Scientist: The target is a DUF6165 family protein from Alphaproteobacteria: MRLKIDVSPGEVIDKLVILSIKAAHIDAADKLAHVRREMAALEEVVGPVVRGHDALPPLIAELREINQALWDIEDALRVHEGKADFGPDFVARARLVYQTNDRRAAVKAKINDLLGSDIAEQKAYSV

The starting antibody Fv is: VH: EVQLVESGGGLVQPGGSLRLSCAASEFNFRYAEMSWVRQAPGKGLEWVSVIRILDVSKYADSVKGRFTISRDSSKNTLYLQMNSLRAEDTAVYYCARDPYPNPFDYWGQGTLVTVSS VL: DIQMTQPPSPLFASVGDRVTITCRASQSVIIRLAWYQQKPGKAPKLLIYKASNLQSGVPSRFSGSGSETEFTLTISSLQPDDFATYYCQQNFLTPYTFGQGTKVEIK

A model of the two together, with the target as the first chain:
Amino acid sequence: MRLKIDVSPGEVIDKLVILSIKAAHIDAADKLAHVRREMAALEEVVGPVVRGHDALPPLIAELREINQALWDIEDALRVHEGKADFGPDFVARARLVYQTNDRRAAVKAKINDLLGSDIAEQKAYSV
Amino acid sequence: EVQLVESGGGLVQPGGSLRLSCAASEFNFRYAEMSWVRQAPGKGLEWVSVIRILDVSKYADSVKGRFTISRDSSKNTLYLQMNSLRAEDTAVYYCARDPYPNPFDYWGQGTLVTVSS
Amino acid sequence: DIQMTQPPSPLFASVGDRVTITCRASQSVIIRLAWYQQKPGKAPKLLIYKASNLQSGVPSRFSGSGSETEFTLTISSLQPDDFATYYCQQNFLTPYTFGQGTKVEIK
């Protein structure tokens, strides 16, 4: 069963970026095929929108870097765990998790603001 | 097995243009992140450009404004348009798959670009 | 830009030797560090990714270690097939950058 909800374009683009990173690491062929079908559905929705807005590519690039940074922070914390090193560097990197998520929310908000006056009513019944 | 085959290299004069192609097979090209990496004769490796989801791209400073990375997913082909070529652009150009966080896991054989009067 | 520094070439070694090649980054790359092998006339081949993960199909005599700014590639017992040039590379921040390469030559 598929549920339909109103979602912002920032959420859709963020989901597509996340899936693009994850797909590189899925070994099971049936899981990979499912992820790729989801990505195709999301790209079909947002692809035309991106091509119509020159200001979107820089924001998408920033969102890709933010999602990469969340992956990098996770790996850094695993290195600290492996060394049992929970000093100031560990704390600083742990704080980066929510700071980076705040940046992610801000970029999604910028995407939504850029598109809001043109698509807000159109998004009420899509995706 | 993943296969990447570059083509389009050759001799060109300074200020000229070339377009390199990279034919990809045996993986889902449409959503893959792909890079170009070059190697001047007898020298080390230099990253040139990456193309990512929704075709957002990044470039090395040495080529920014002159080179454009692109792809045609219907043809499984990656491109590098090189304009305003300079002698220092002389290199073997490789295309490579770039699946963050695992860097260049598969490389093509390379295509030689020579920029000379 | 993040500078990657390797020992100068050549590094002379004999079959059976334990060979270590270091790589230093000018700033932290966490574990976003890869090692490549390149033989003349061939494309580079990925050996190690994420500092210590062995790429599929690479012999187990190759290993990687390190984090943050200091990394090491180790060949536990050098084989004739291992005489080549080795590059470290960071993929933490664009522009992605390589060390200058370290050529392992027969002693």

The structures are models, so every effect on binding is a prediction.

What's the verdict on H:R52->Y, H:V56->L and H:P99->K together?

Colleague: Unfavourable, with weaker predicted binding. H: and L: mark the antibody's heavy and light chains, each numbered sequentially; unprefixed residues are the target's. H:Y52 lies against R64 without the arginine's like charge, but H:L56 loses A61, and H:K99 finds no steady partner. Nearby, H:I53 loses V17, and H:L54 loses V46 and I60. Disturbed hydrophobic packing in CDR-H2 may be the cost.

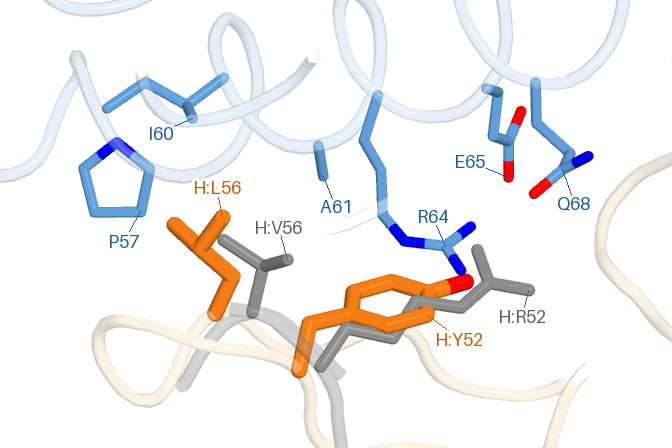
H:V56->L and H:R52->Y near P57, I60, A61 and R64, with old side chains gray, new ones orange and target residues blue. Each close-up shows one of several predicted models, with close polar atoms joined by dashes; only those that persist from model to model count as bonds in the text.

Scientist: Choose one label for H:Y31->F, H:P99->E and L:F92->L: beneficial, detrimental or neutral.

Colleague: Neutral, as predicted. Without its hydroxyl, H:F31 in CDR-H1 loses the hydrogen bond to E43 but still covers M39 and E43, adding A40. H:E99 only grazes A24, like the proline. In CDR-L3, L:L92 lets go of Q68 and D72. A new L:K50 salt bridge to D75 may compensate.

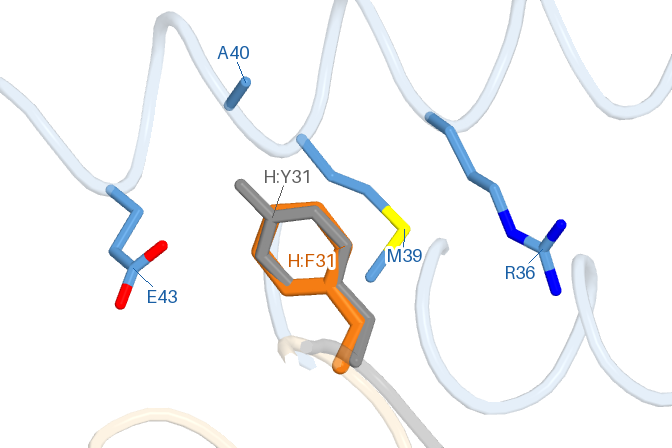
H:Y31->F beside R36, M39, A40 and E43.

Scientist: Is the mutant with H:R52->N, H:I53->V and H:Y100->G an improvement over the incumbent?

Colleague: No, it's a large predicted step backward. The side chains that met R64, the L16/V17/S20 patch, and Q68 and D72 all shrink. The antibody can't be placed reliably, so contacts can't tell us which edit matters.

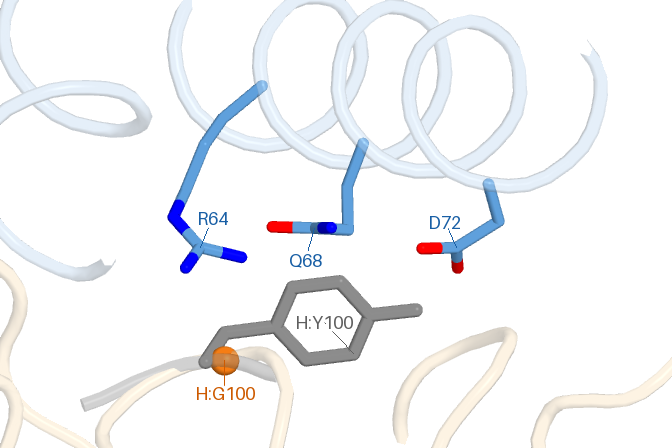
H:Y100->G with R64, Q68 and D72.

Scientist: How does binding shift, if at all, with H:Y100->S?

Colleague: Predicted binding hardly shifts. The CDR-H3 tyrosine touched Q68 and hydrogen-bonded to D72 and, through its backbone, H25. Serine hydrogen-bonds to Q68 instead, while L:K50 replaces L:R32 in pairing with D75. The ring seems dispensable.

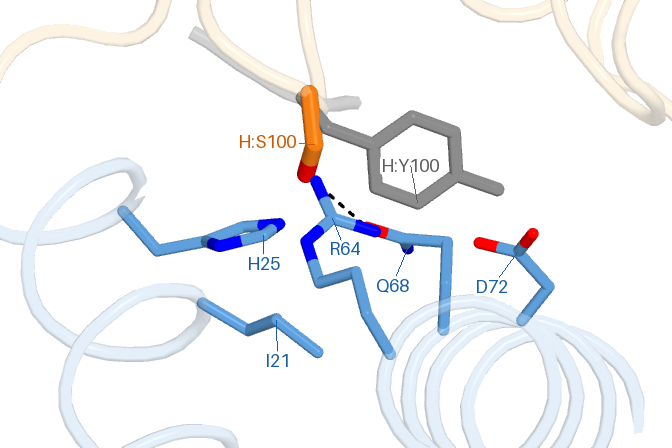
H:Y100->S among I21, H25, Q68 and D72.

Scientist: What happens when the binder carries H:R52->K, H:V56->T and H:Y100->F?

Colleague: Predicted binding deteriorates sharply. H:K52 keeps a positive charge near R64 but loses the packing, and H:T56 loses A61. H:F100 trades hydrogen bonds for broad contact with I21, A24, H25, Q68 and W71. H:I53 also loses V17 and S20, and H:L54 loses I60, so a loosened CDR-H2 is a plausible cause.

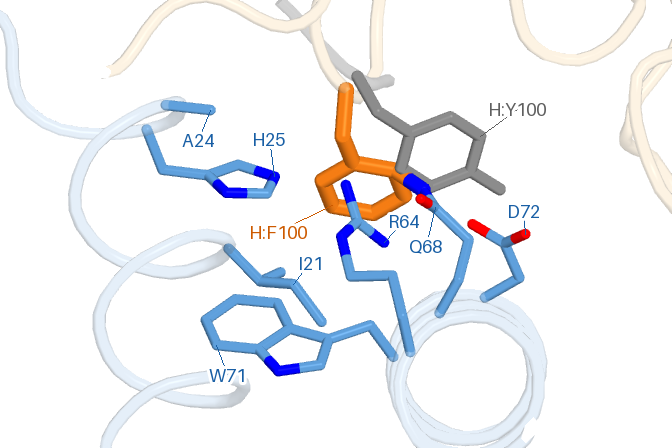
H:Y100->F amid I21, A24, H25, Q68 and W71.

Scientist: What's the verdict on L:I31->N?

Colleague: Neutral, with expected binding about unchanged. The CDR-L1 isoleucine rested against D75, and asparagine finds no lasting partner. A hydrocarbon touching a carboxylate probably offers little to lose.

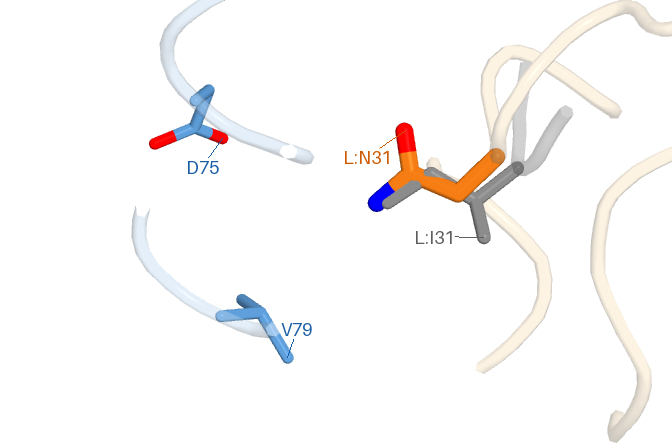
L:I31->N near D75 and V79.

Scientist: Which label fits H:R30->S, H:R52->Y and H:I53->L?

Colleague: Detrimental, by prediction. H:S30 gives up the salt bridge to E43. H:Y52 meets A61 and R64, but H:L53 keeps only L16, losing V17 and S20. Isoleucine's branching may fit that helix better, though the edits aren't separated.

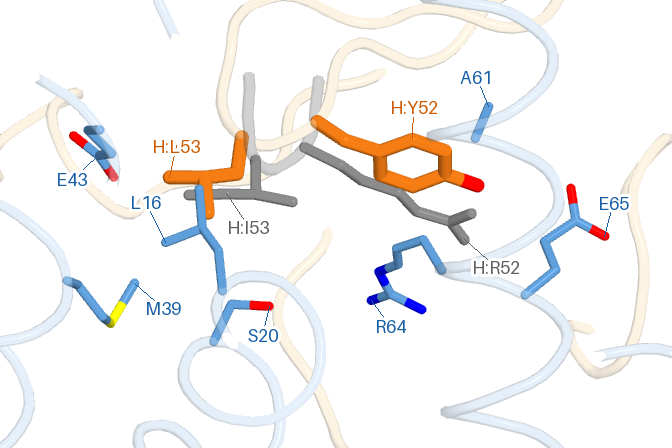
H:I53->L and H:R52->Y near L16, S20, A61 and R64.

Scientist: Does H:L54->H improve on the incumbent?

Colleague: No, it's predicted to be far worse. Leucine nestled among L16, V46 and I60, and with histidine no dependable binding arrangement emerges. A polar, rigid ring probably suits that greasy pocket poorly.

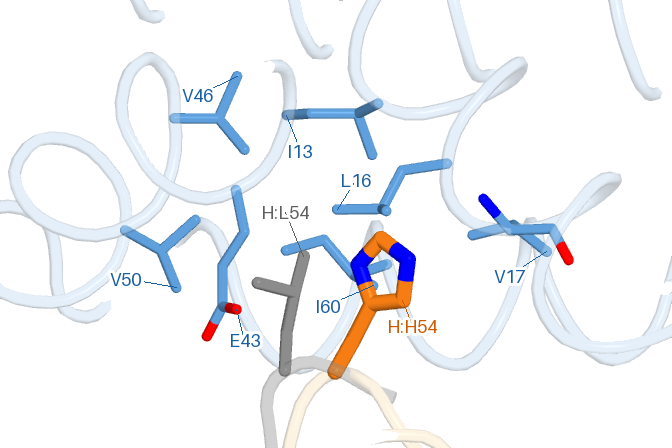
H:L54->H laid onto the earlier design's pose, among L16, V46 and I60.

Scientist: Could you tell me how binding shifts with H:Y100->A?

Colleague: It stays about level in the prediction. Alanine loses the tyrosine's hydrogen bonds and just brushes A24, R64 and Q68, while H:P101 settles against A24. As with serine, a small residue is tolerated.

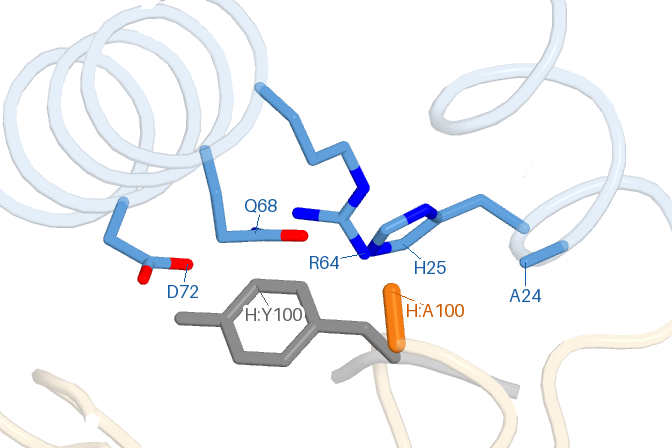
H:Y100->A near A24, R64, Q68 and D72.

Scientist: What happens with H:V56->S, H:K58->Y and H:Y100->N?

Colleague: Predicted binding stays roughly level. H:S56 preserves valine's contacts with P57, I60 and A61. H:Y58 swaps the E65 salt bridge for contact with A61, and H:N100 touches A24 and hydrogen-bonds to Q68. H:I53 loses V17 and S20 here too, so that loss alone doesn't explain the earlier declines.

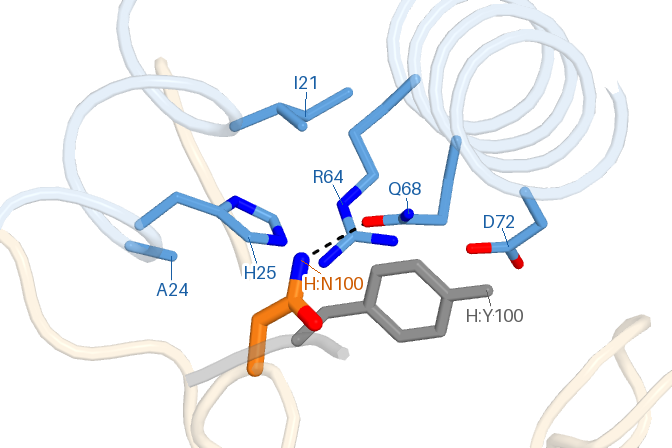
H:Y100->N beside A24, H25 and Q68.

Scientist: What's the verdict on H:R52->W?

Colleague: Favourable: predicted binding improves, and this becomes the incumbent. Arginine put a positive charge beside R64, whereas tryptophan spreads across A61, R64 and E65. Its broad, uncharged ring probably relieves repulsion while covering more of the helix.

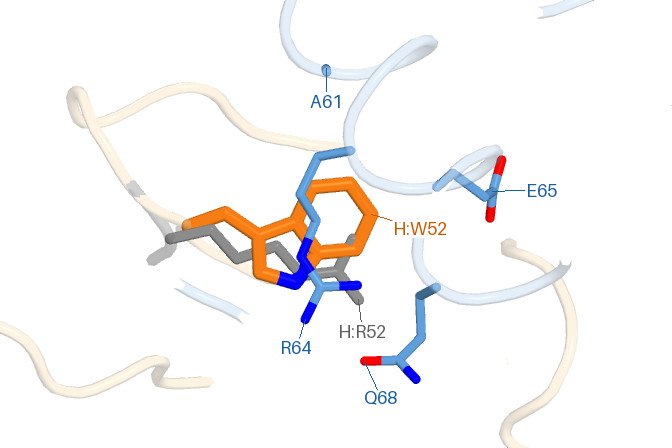
H:R52->W against A61, R64 and E65.

Scientist: On that background, choose a label for L:I30->V, L:L93->F and L:Y96->W.

Colleague: Neutral, in the model. L:V30 keeps the isoleucine's contacts with I73 and R93, L:F93 meets E65 as leucine did, and L:W96 only skims Q68, where tyrosine had no steady partner. The size changes seem to add little, and we keep none.

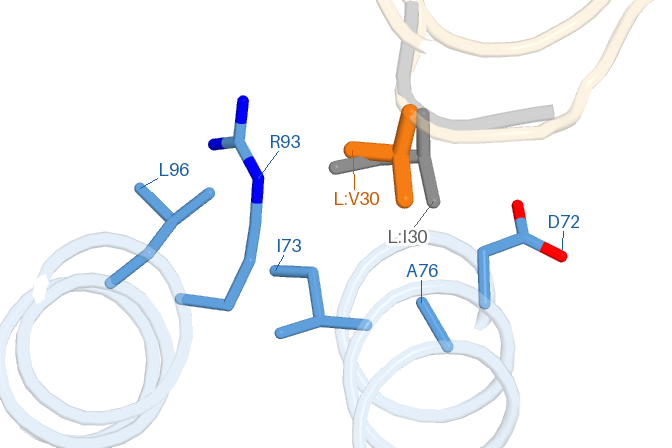
L:I30->V near I73, A76 and R93.

Scientist: Is H:W52->L an improvement over the incumbent?

Colleague: No, predicted binding falls steeply. Leucine holds A61 but no longer reaches R64 or E65. It is uncharged too, which suggests that tryptophan's breadth matters beyond removing the charge.

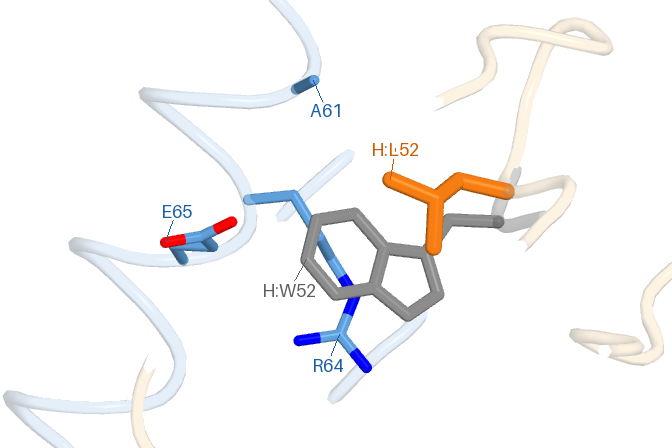
H:W52->L beside A61, R64 and E65.

Scientist: How does binding shift with H:N28->T, H:Y100->A and H:P101->R?

Colleague: It's predicted to shift upward, and all these edits enter the incumbent. H:T28 grazes R36, as asparagine did. H:A100 leaves H25, Q68 and D72 for I21. Where proline had no steady contact, H:R101 lies along H25 and forms a salt bridge with D27, in a target loop. L:K50 also gains a hydrogen bond to H25. The new charge pair is a likely contributor, perhaps given room by alanine, but no mutant isolates it.

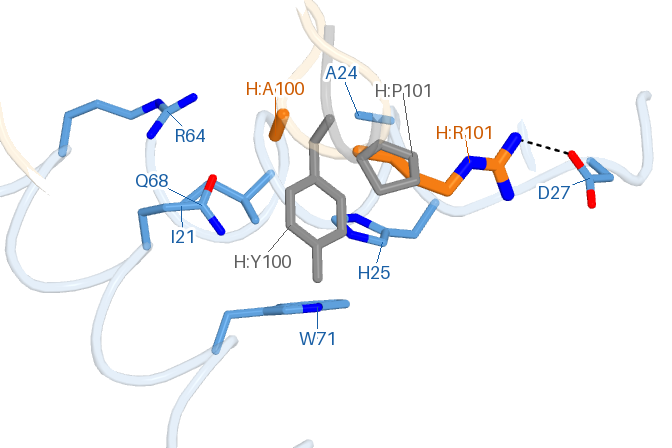
H:Y100->A and H:P101->R near I21, H25 and D27.

Scientist: What happens with H:W52->Q, H:I53->W and L:R32->H?

Colleague: Predicted binding deteriorates severely, with no trustworthy placement of the antibody. The edits remove the ring over R64, put bulk where isoleucine met L16, V17 and S20, and replace the arginine paired with D72. Any of them could be responsible.

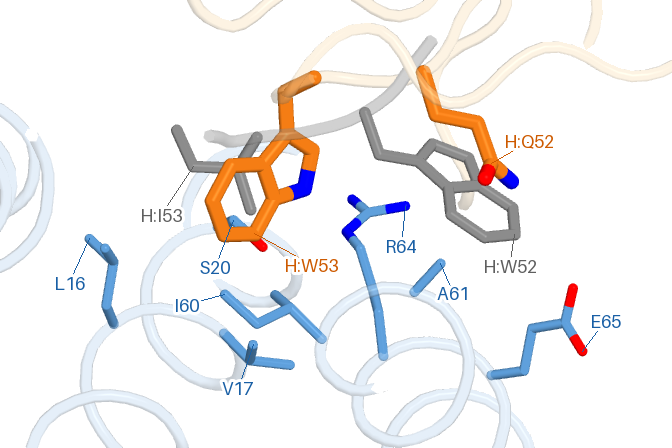
H:I53->W and H:W52->Q with L16, V17, S20, A61 and R64.

Scientist: What's the verdict on H:K58->R?

Colleague: Neutral, with predicted binding much the same. Arginine keeps lysine's contact with A61 and salt bridge to E65, so either cation seems to serve. The incumbent stays.

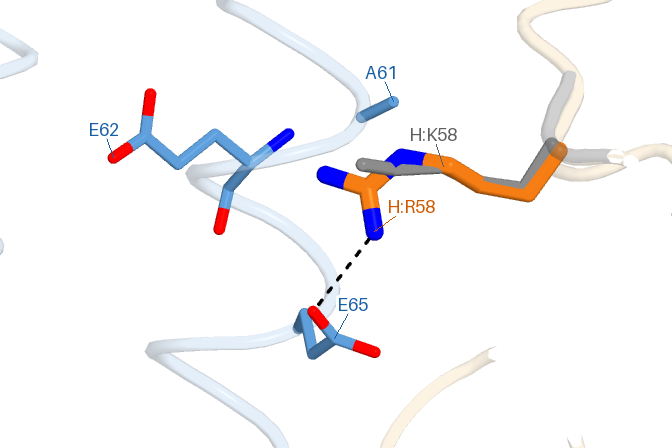
H:K58->R beside A61, E62 and E65.

Scientist: Which design is best overall?

Colleague: The one carrying H:N28->T, H:R52->W, H:Y100->A and H:P101->R. It has a confidently modelled interface and is predicted to bind far better than the start.

Its sequence is: VH: EVQLVESGGGLVQPGGSLRLSCAASEFTFRYAEMSWVRQAPGKGLEWVSVIWILDVSKYADSVKGRFTISRDSSKNTLYLQMNSLRAEDTAVYYCARDPARNPFDYWGQGTLVTVSS VL: DIQMTQPPSPLFASVGDRVTITCRASQSVIIRLAWYQQKPGKAPKLLIYKASNLQSGVPSRFSGSGSETEFTLTISSLQPDDFATYYCQQNFLTPYTFGQGTKVEIK

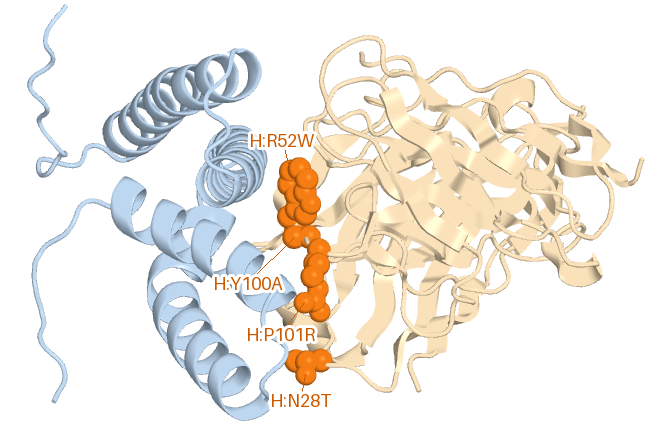
The whole final complex, with the target pale blue, the binder pale orange and side chains that differ from the start as orange spheres.

Scientist: So what does this target want from a binder?

Colleague: The predictions favor a hydrophobic CDR-H2: tryptophan at H:52 across A61, R64 and E65, leucine at H:54 among L16, V46 and I60, isoleucine at H:53 against L16, V17 and S20, and a compact residue at H:56. Around it, the favored design pairs opposite charges: H:R30 with E43, H:E33 with R64, H:K58 with E65, H:R101 with D27, L:R32 with D72 and L:E68 with R93. Most of those pairs aren't tested individually. H:100 can be small, and L:31 tolerates asparagine.

The predictions argue against histidine at H:54, and against arginine or leucine in place of tryptophan at H:52. Mutants that change H:53 or put tyrosine at H:52 also fare worse, though always alongside other edits.